Client: Which surface of the target does this nanobody cover?

Consultant: It covers a helical patch and the neighbouring loops and strands of TusC, a sulfurtransferase complex subunit from Cellvibrionaceae. All structures and outcomes here are computed, with none measured.

Client: The target sequence is: MNPKKIMVINTHAPYGKATARESLDAVLAASAYDQDLSLLFLGDAVFQLLQQQDTAALEAKSLSTALPVLPLYDVTAIYAQQSALDARGLTRADLVLDVECLENHQITALMDSQDILLSF

The starting nanobody is: QVQLAESGGGLVQAGGSLRLSCAASGRTFNFTLMGWFRQAPGKERDFVAGIQWDNGITYYADSVKGRFTITRDNYKNTLYLQMDSLKPEDTAVYYCKGVSRSSTTKRYPSVWGQGTLVTVSS

Predicted starting complex, target first:
Amino acid sequence: MNPKKIMVINTHAPYGKATARESLDAVLAASAYDQDLSLLFLGDAVFQLLQQQDTAALEAKSLSTALPVLPLYDVTAIYAQQSALDARGLTRADLVLDVECLENHQITALMDSQDILLSF
Amino acid sequence: QVQLAESGGGLVQAGGSLRLSCAASGRTFNFTLMGWFRQAPGKERDFVAGIQWDNGITYYADSVKGRFTITRDNYKNTLYLQMDSLKPEDTAVYYCKGVSRSSTTKRYPSVWGQGTLVTVSS
Repeated sequence: MNPKKIMVINTHAPYGKATARESLDAVLAASAYDQDLSLLFLGDAVFQLLQQQDTAALEAKSLSTALPVLPLYDVTAIYAQQSALDARGLTRADLVLDVECLENHQITALMDSQDILLSF
Repeated sequence: QVQLAESGGGLVQAGGSLRLSCAASGRTFNFTLMGWFRQAPGKERDFVAGIQWDNGITYYADSVKGRFTITRDNYKNTLYLQMDSLKPEDTAVYYCKGVSRSSTTKRYPSVWGQGTLVTVSS
């Protein structure tokens, strides 16, 4: 029996809402199961991957210290939308986490291959 | 293949200290991120502390921040956890974990140690 392929999709910036934290909590909870877990950052969610400054909201600062340890939870299939990074003037060097940057057609194919999509 | 072996666990009074070690052995050490987890009876395995191997940047669970210190010795390929001001709730089996990155797979294969028991009596 193959593990289910589960993708957690983030769509919001880390500021002003607890949505990014709720997504992280879901990823950490799901990481305890023997499933094929992926994490995708779309649109404004790419801002979750930035090093947060001392003046950042508490949620954003807490997030920026937790995301880099995801590989210790065996969460290693981590993706970001390349066009979202380009539109915002961001590069891989700006990110606190080594992610695979995907073009939109790759994202579509990847999402189509999942058994479960969880959007936040 | 690399193997991890924890040591240093034992019985200690509340308020006491212990130092755990995790020695890596094998042909090639290639971990980029290492850490400690713990599992109390009947509970899930919880993150305790992590360290990025090359640059030494550390991460801590809120429950241990200020009491536990993670360090590494690059020469000995050994990870340490200094545990101070121990509480009965710190009682658990402590596991060392190492994560490697392979450029060909773009995934982080990982290795667990066997675990070492820490018991904190009140």

How does the binder sit?

Consultant: Numbering runs sequentially along each chain, with no antibody scheme. The binder's Leu33, Phe37, Phe47, Tyr59 and Val99 cover a hydrophobic patch formed by the target's Pro68, Val69, Pro71, Leu72 and Tyr73. CDR3 also reaches the target's Asp74, Thr76 and Asp98. Each round mutates the best binder so far, called the reference, and is compared with it.

Client: The first round puts glycine in place of Asp54 in CDR2 and arginine in place of Thr104 in CDR3. Neither original residue has a steady contact. What happens?

Consultant: The modelled interface improves, and this becomes the reference. Arg104 lies against the target's Thr76 and Asp98 and hydrogen-bonds to the Asp98 backbone, while Gly54 makes no lasting contact. Arginine's reach may explain the gain, though the mutations are not tested separately.

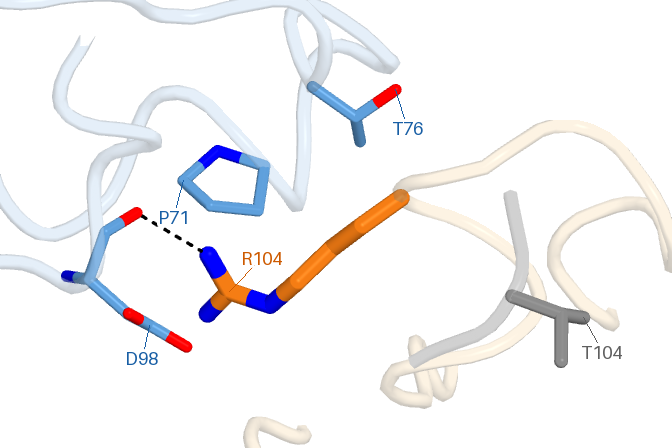
Arginine in place of Thr104, with the old side chain gray, the new one orange, and the target's Pro71, Thr76 and Asp98 blue. Each close-up shows one of several predicted models, with close polar atoms joined by dashes; only those that persist from model to model count as bonds in the text.

Client: What about lysine in place of Arg101, which forms a salt bridge with the target's Asp98, and asparagine in place of that new Arg104?

Consultant: The ranking is about level, so the reference stays. Lys101 keeps the salt bridge, while Asn104 loses touch with the target. The binder's Lys106 trades a salt bridge with the target's Asp36 for a backbone hydrogen bond to Thr76, so gains may offset losses.

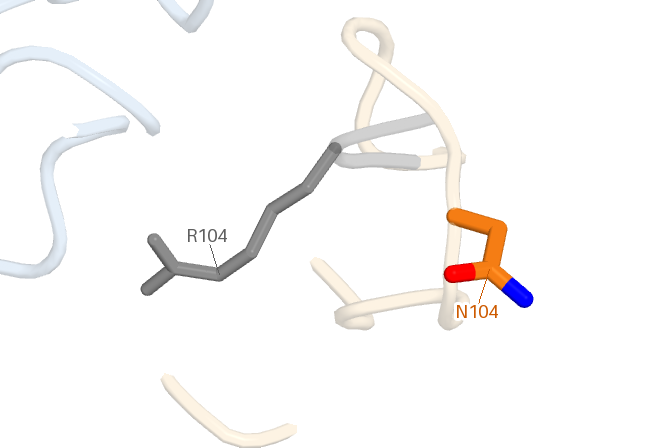
Asparagine in place of Arg104, with no target residue near enough to draw.

Client: And asparagine in place of Gly35 in CDR1, with leucine in place of Gly50 in CDR2? Both glycines just graze the target's Leu72.

Consultant: That ranks far lower, and no reliable pose emerges. One or both larger side chains may crowd the binder's face near the target's Leu72.

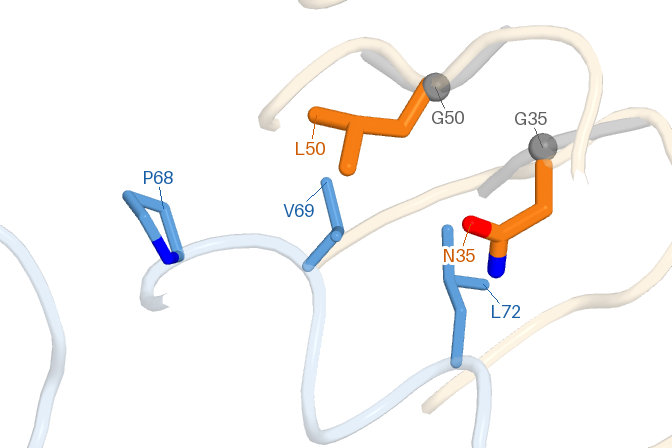
Leucine in place of Gly50 and asparagine in place of Gly35, near the target's Pro68, Val69 and Leu72.

Client: Lys97 in CDR3 rests on the target's Leu72, hydrogen-bonds to its backbone and forms a salt bridge with Asp74. How does arginine in place of Lys97 fare, with glutamine in place of Arg104?

Consultant: The modelled interface deteriorates sharply. Arg97 makes the same contacts as lysine, Gln104 has no steady partner, and the binder's Lys106 loses its salt bridge. Similar losses came with little change in round two, so arginine's bulkier tip is a suspect, but the contacts do not explain the drop.

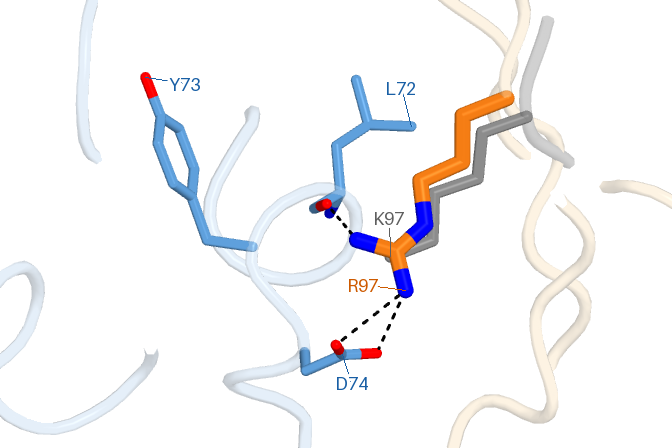
Arginine in place of Lys97, beside the target's Leu72, Tyr73 and Asp74.

Client: Suppose the only mutation is glutamine in place of Lys97, the partner of the target's Leu72 and Asp74.

Consultant: It ranks far lower, without a dependable pose. Glutamine is shorter and neutral, so it cannot form the salt bridge. Lysine's charge and fit both seem to matter.

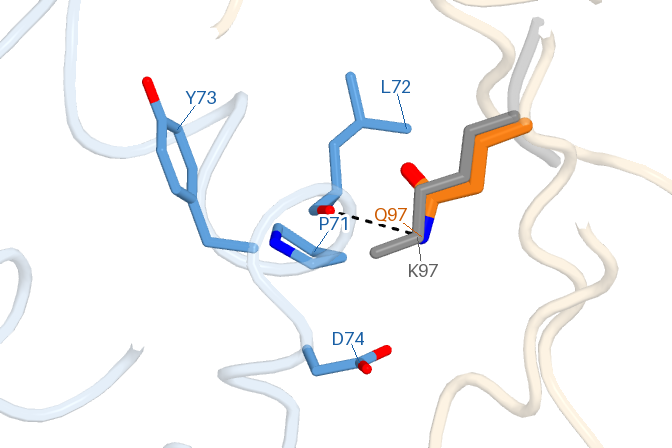
Glutamine in place of Lys97, with the target's Pro71, Leu72, Tyr73 and Asp74.

Client: Ser103 in CDR3 makes a backbone hydrogen bond to the target's Thr76. What does glutamate in place of Ser103 do?

Consultant: The design ranks lower. The pose shifts and Glu103 finds no stable partner. The binder's Tyr108 gains contacts, but its Lys106 and Ser110 lose their links to the target's Asp36 and Asp74. In this setting, an unpaired negative charge near the target's Asp98 may be unfavorable.

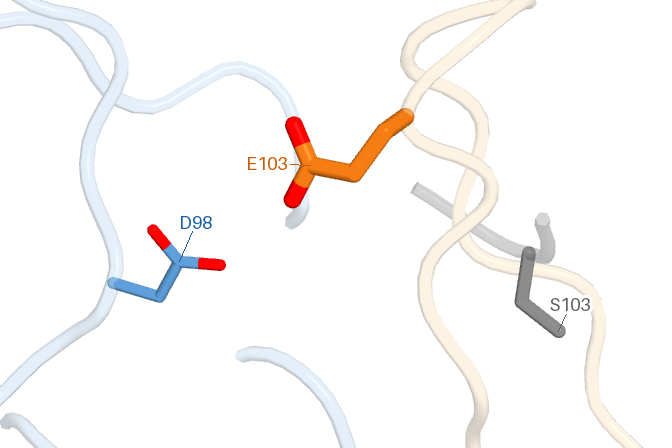
Glutamate in place of Ser103, near the target's Asp98.

Client: Now take methionine in place of Ile57, a CDR2 residue without steady contacts, and tryptophan in place of Arg101, the salt-bridge partner of the target's Asp98.

Consultant: The modelled interface improves, and both mutations enter the reference. Trp101 lies against the target's Asp98 and Val99, while Met57 only brushes its Gln51. The pose shifts: the binder's Gln52 bonds to the target's Val96 backbone, and the framework phenylalanines lose some packing. The broad indole ring plausibly repays the lost salt bridge, although its share is not isolated.

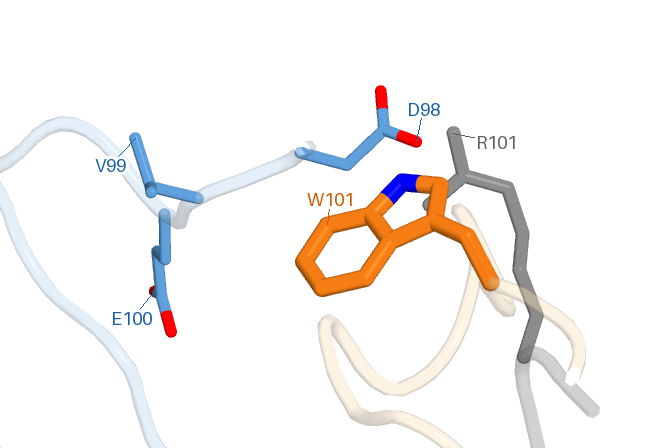
Tryptophan in place of Arg101, with the target's Asp98, Val99 and Glu100.

Client: Tyr59 in CDR2 sits against the target's Pro68 and Val69. What about serine in place of Tyr59?

Consultant: The ranking hardly moves, and tyrosine stays. Ser59 only skims the target's Val69, but the binder's Leu33 picks up Pro68. That may compensate, and the ring appears dispensable here.

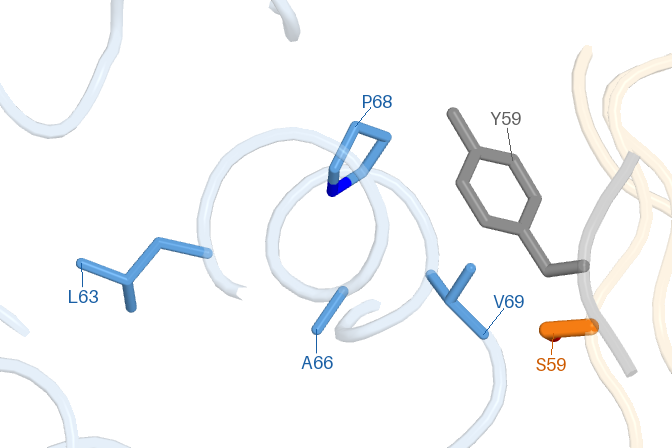
Serine in place of Tyr59, with the target's Leu63, Ala66, Pro68 and Val69.

Client: What if asparagine in place of Tyr59, over the target's Pro68 and Val69, comes with asparagine in place of Gly35, at the edge of the target's Leu72?

Consultant: That ranks far lower, with no trustworthy pose. Since serine is tolerated at 59 and Asn35 also features in round three, crowding at 35 is the likelier cause, though unproven.

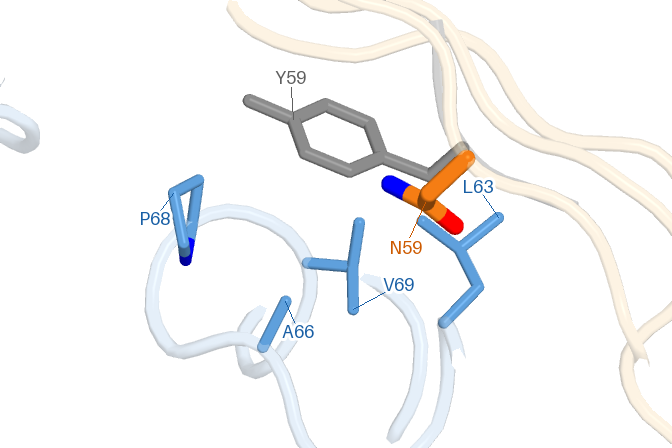
Asparagine in place of Tyr59, near the target's Ala66, Pro68 and Val69.

Client: How about phenylalanine in place of that same Tyr59, and tyrosine in place of Trp101, which covers the target's Asp98 and Val99?

Consultant: The modelled interface deteriorates greatly. Phe59 keeps the target's Pro68 and Val69 and adds Thr65, whereas Tyr101 keeps Asp98 but loses Val99. The smaller ring at 101 may be responsible, but the paired mutations leave that open.

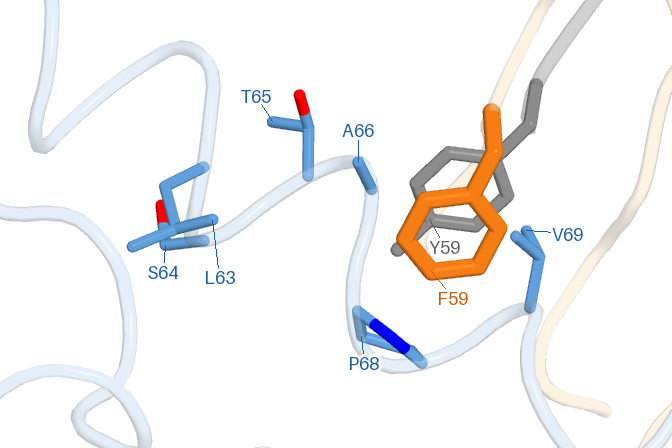
Phenylalanine in place of Tyr59, with the target's Thr65, Ala66, Pro68 and Val69.

Client: Tyr108 in CDR3 now touches the target's Pro71, Thr76, Leu97 and Asp98, and hydrogen-bonds to the Asp98 backbone. What follows from lysine in place of Tyr108?

Consultant: It ranks lower. Lys108 holds no steady contact, the pose moves, and the binder's Trp101 slips off the target's Val99. A flexible, charged chain apparently cannot replace a flat ring whose hydroxyl can donate a hydrogen bond.

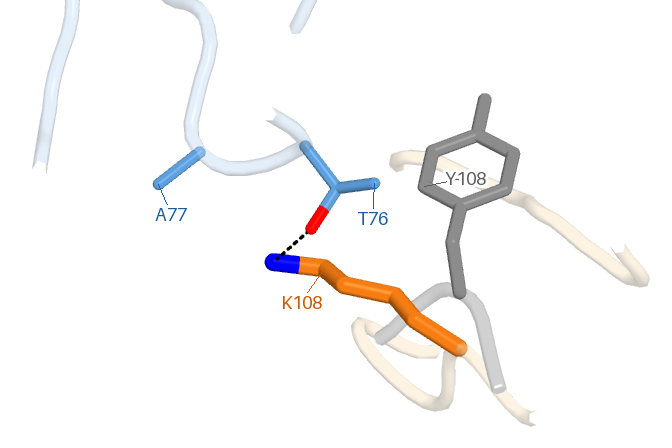
Lysine in place of Tyr108, near the target's Thr76 and Ala77.

Client: And glycine in place of Lys97, which still engages the target's Leu72 and Asp74?

Consultant: The modelled interface deteriorates. Gly97 scarcely reaches the target's Leu72, and the hydrogen bond and salt bridge are gone. Their loss probably costs the design, though it does not explain why glutamine's drop is larger in the earlier reference.

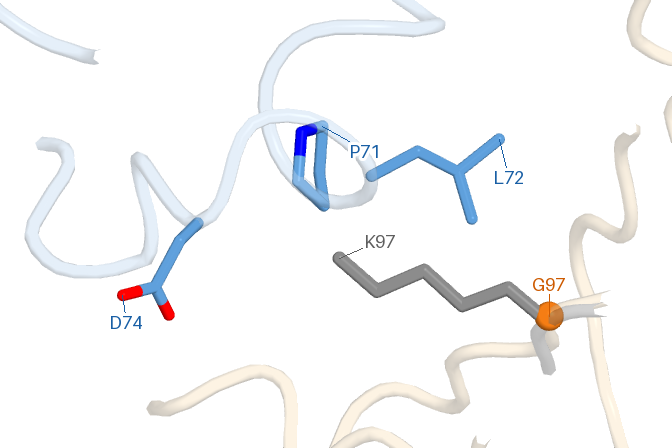
Glycine in place of Lys97, with the target's Pro71, Leu72 and Asp74.

Client: Thr32 in CDR1 has no regular contact with the target. What about valine in place of Thr32?

Consultant: This ranks higher and becomes the reference. Val32 makes no steady contact either, and the binder's Lys106 comes near the target's like-charged Arg92. The contacts do not account for the gain; an effect on loop shape is only a guess.

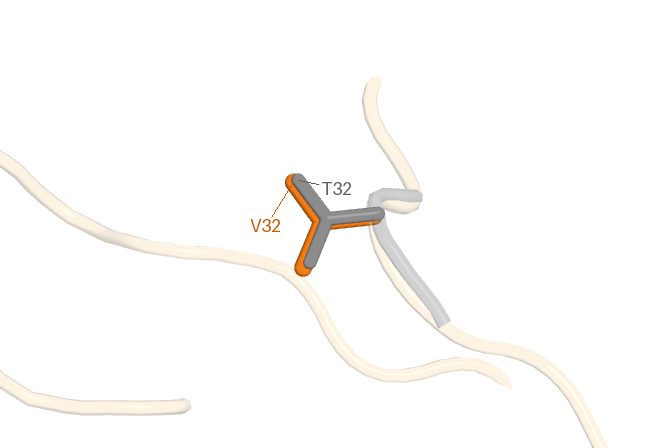
Valine in place of Thr32, with no target residue close enough to show.

Client: Leu33 in CDR1 lies on the target's Val69, Pro71 and Leu72. What happens with asparagine in place of Leu33, plus serine in place of Tyr108, the ring on the target's Pro71, Thr76 and Asp98?

Consultant: The ranking falls steeply, and the prediction settles on no reliable pose. Small polar residues probably leave too little cover around the target's Pro71, but the cost cannot be divided between them.

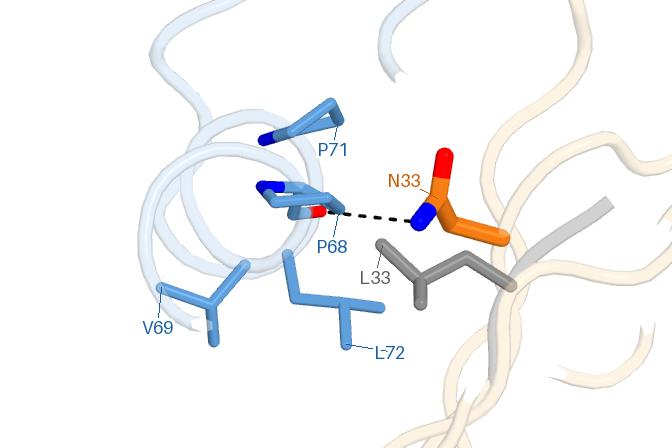
Asparagine in place of Leu33, with the target's Pro68, Val69, Pro71 and Leu72.

Client: Consider phenylalanine in place of Gly50, which grazes the target's Leu72, with glutamate in place of Ser103, now without a steady contact.

Consultant: The modelled interface improves, making this the reference. Phe50 spreads over the target's Pro68, Val69 and Leu72, plausibly filling a gap. Glu103 forms a salt bridge with the target's Arg92, a partner it lacks in round six, although it also sits near the like-charged Asp98. Either mutation may contribute. Position 50 evidently has room for bulk, which adds to the suspicion of Asn35 in round three.

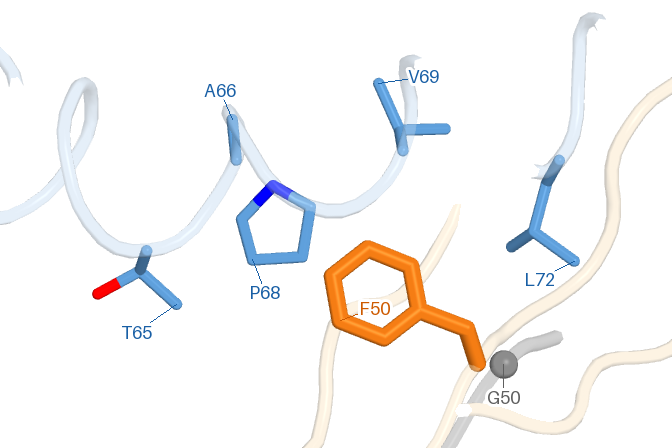
Phenylalanine in place of Gly50, with the target's Pro68, Val69 and Leu72.

Client: What about glycine in place of Tyr108, still on the target's Pro71, Thr76 and Asp98, and aspartate in place of Ser110, a CDR3 residue just touching the target's Asp74?

Consultant: The design ranks far lower and has no convincing pose. Glycine removes the ring and its hydrogen bond, while Asp110 may repel the target's Asp74. Both could hurt.

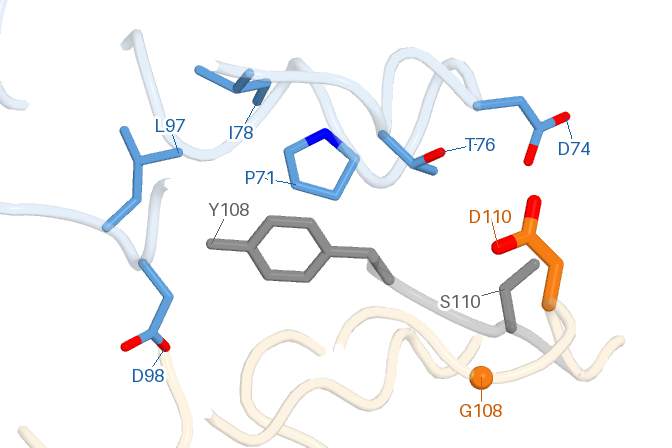
Glycine in place of Tyr108 and aspartate in place of Ser110, near the target's Pro71, Asp74, Thr76 and Asp98.

Client: Which design comes out best overall?

Consultant: The reference from round fifteen, which ranks far higher than the start and has a confidently predicted interface. It carries Val32, Phe50, Gly54, Met57, Trp101, Glu103 and Arg104, although Arg104 is no longer among the steady contacts.

Its sequence is: QVQLAESGGGLVQAGGSLRLSCAASGRTFNFVLMGWFRQAPGKERDFVAFIQWGNGMTYYADSVKGRFTITRDNYKNTLYLQMDSLKPEDTAVYYCKGVSWSERTKRYPSVWGQGTLVTVSS

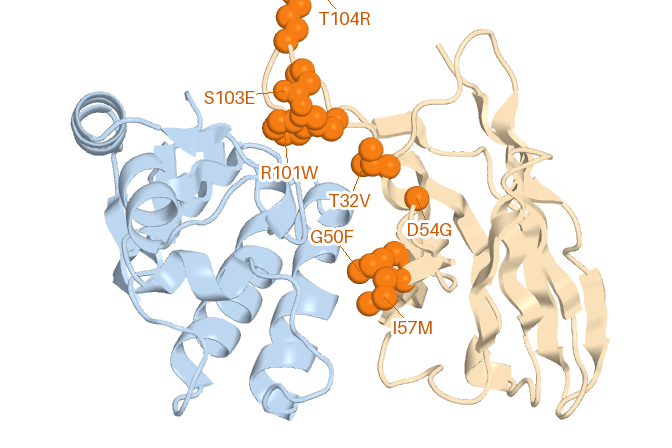
The final complex, with the target pale blue, the binder pale orange, and side chains that differ from the start as orange spheres.

Client: So what does this target want from a binder?

Consultant: The predictions favor hydrophobic cover on the target's patch from Pro68 to Tyr73, supplied by the binder's Leu33, Phe37, Phe47, Phe50 and Val99. They favor lysine at binder position 97, linking the target's Leu72 backbone and Asp74, and tyrosine at 108, spanning its Pro71, Thr76 and Asp98. Tryptophan at 101 appears to suit the target's Asp98 and Val99. At the rim, the binder's Glu103 and Arg107 pair with the target's Arg92 and Glu100, while binder position 59 tolerates serine.

They disfavor replacing the binder's Lys97 or Tyr108, and glutamate at 103 without a positive partner. On evidence from paired mutations only, they also caution against enlarging Gly35, making Leu33 polar, shrinking Trp101, or placing an acidic residue beside the target's Asp74.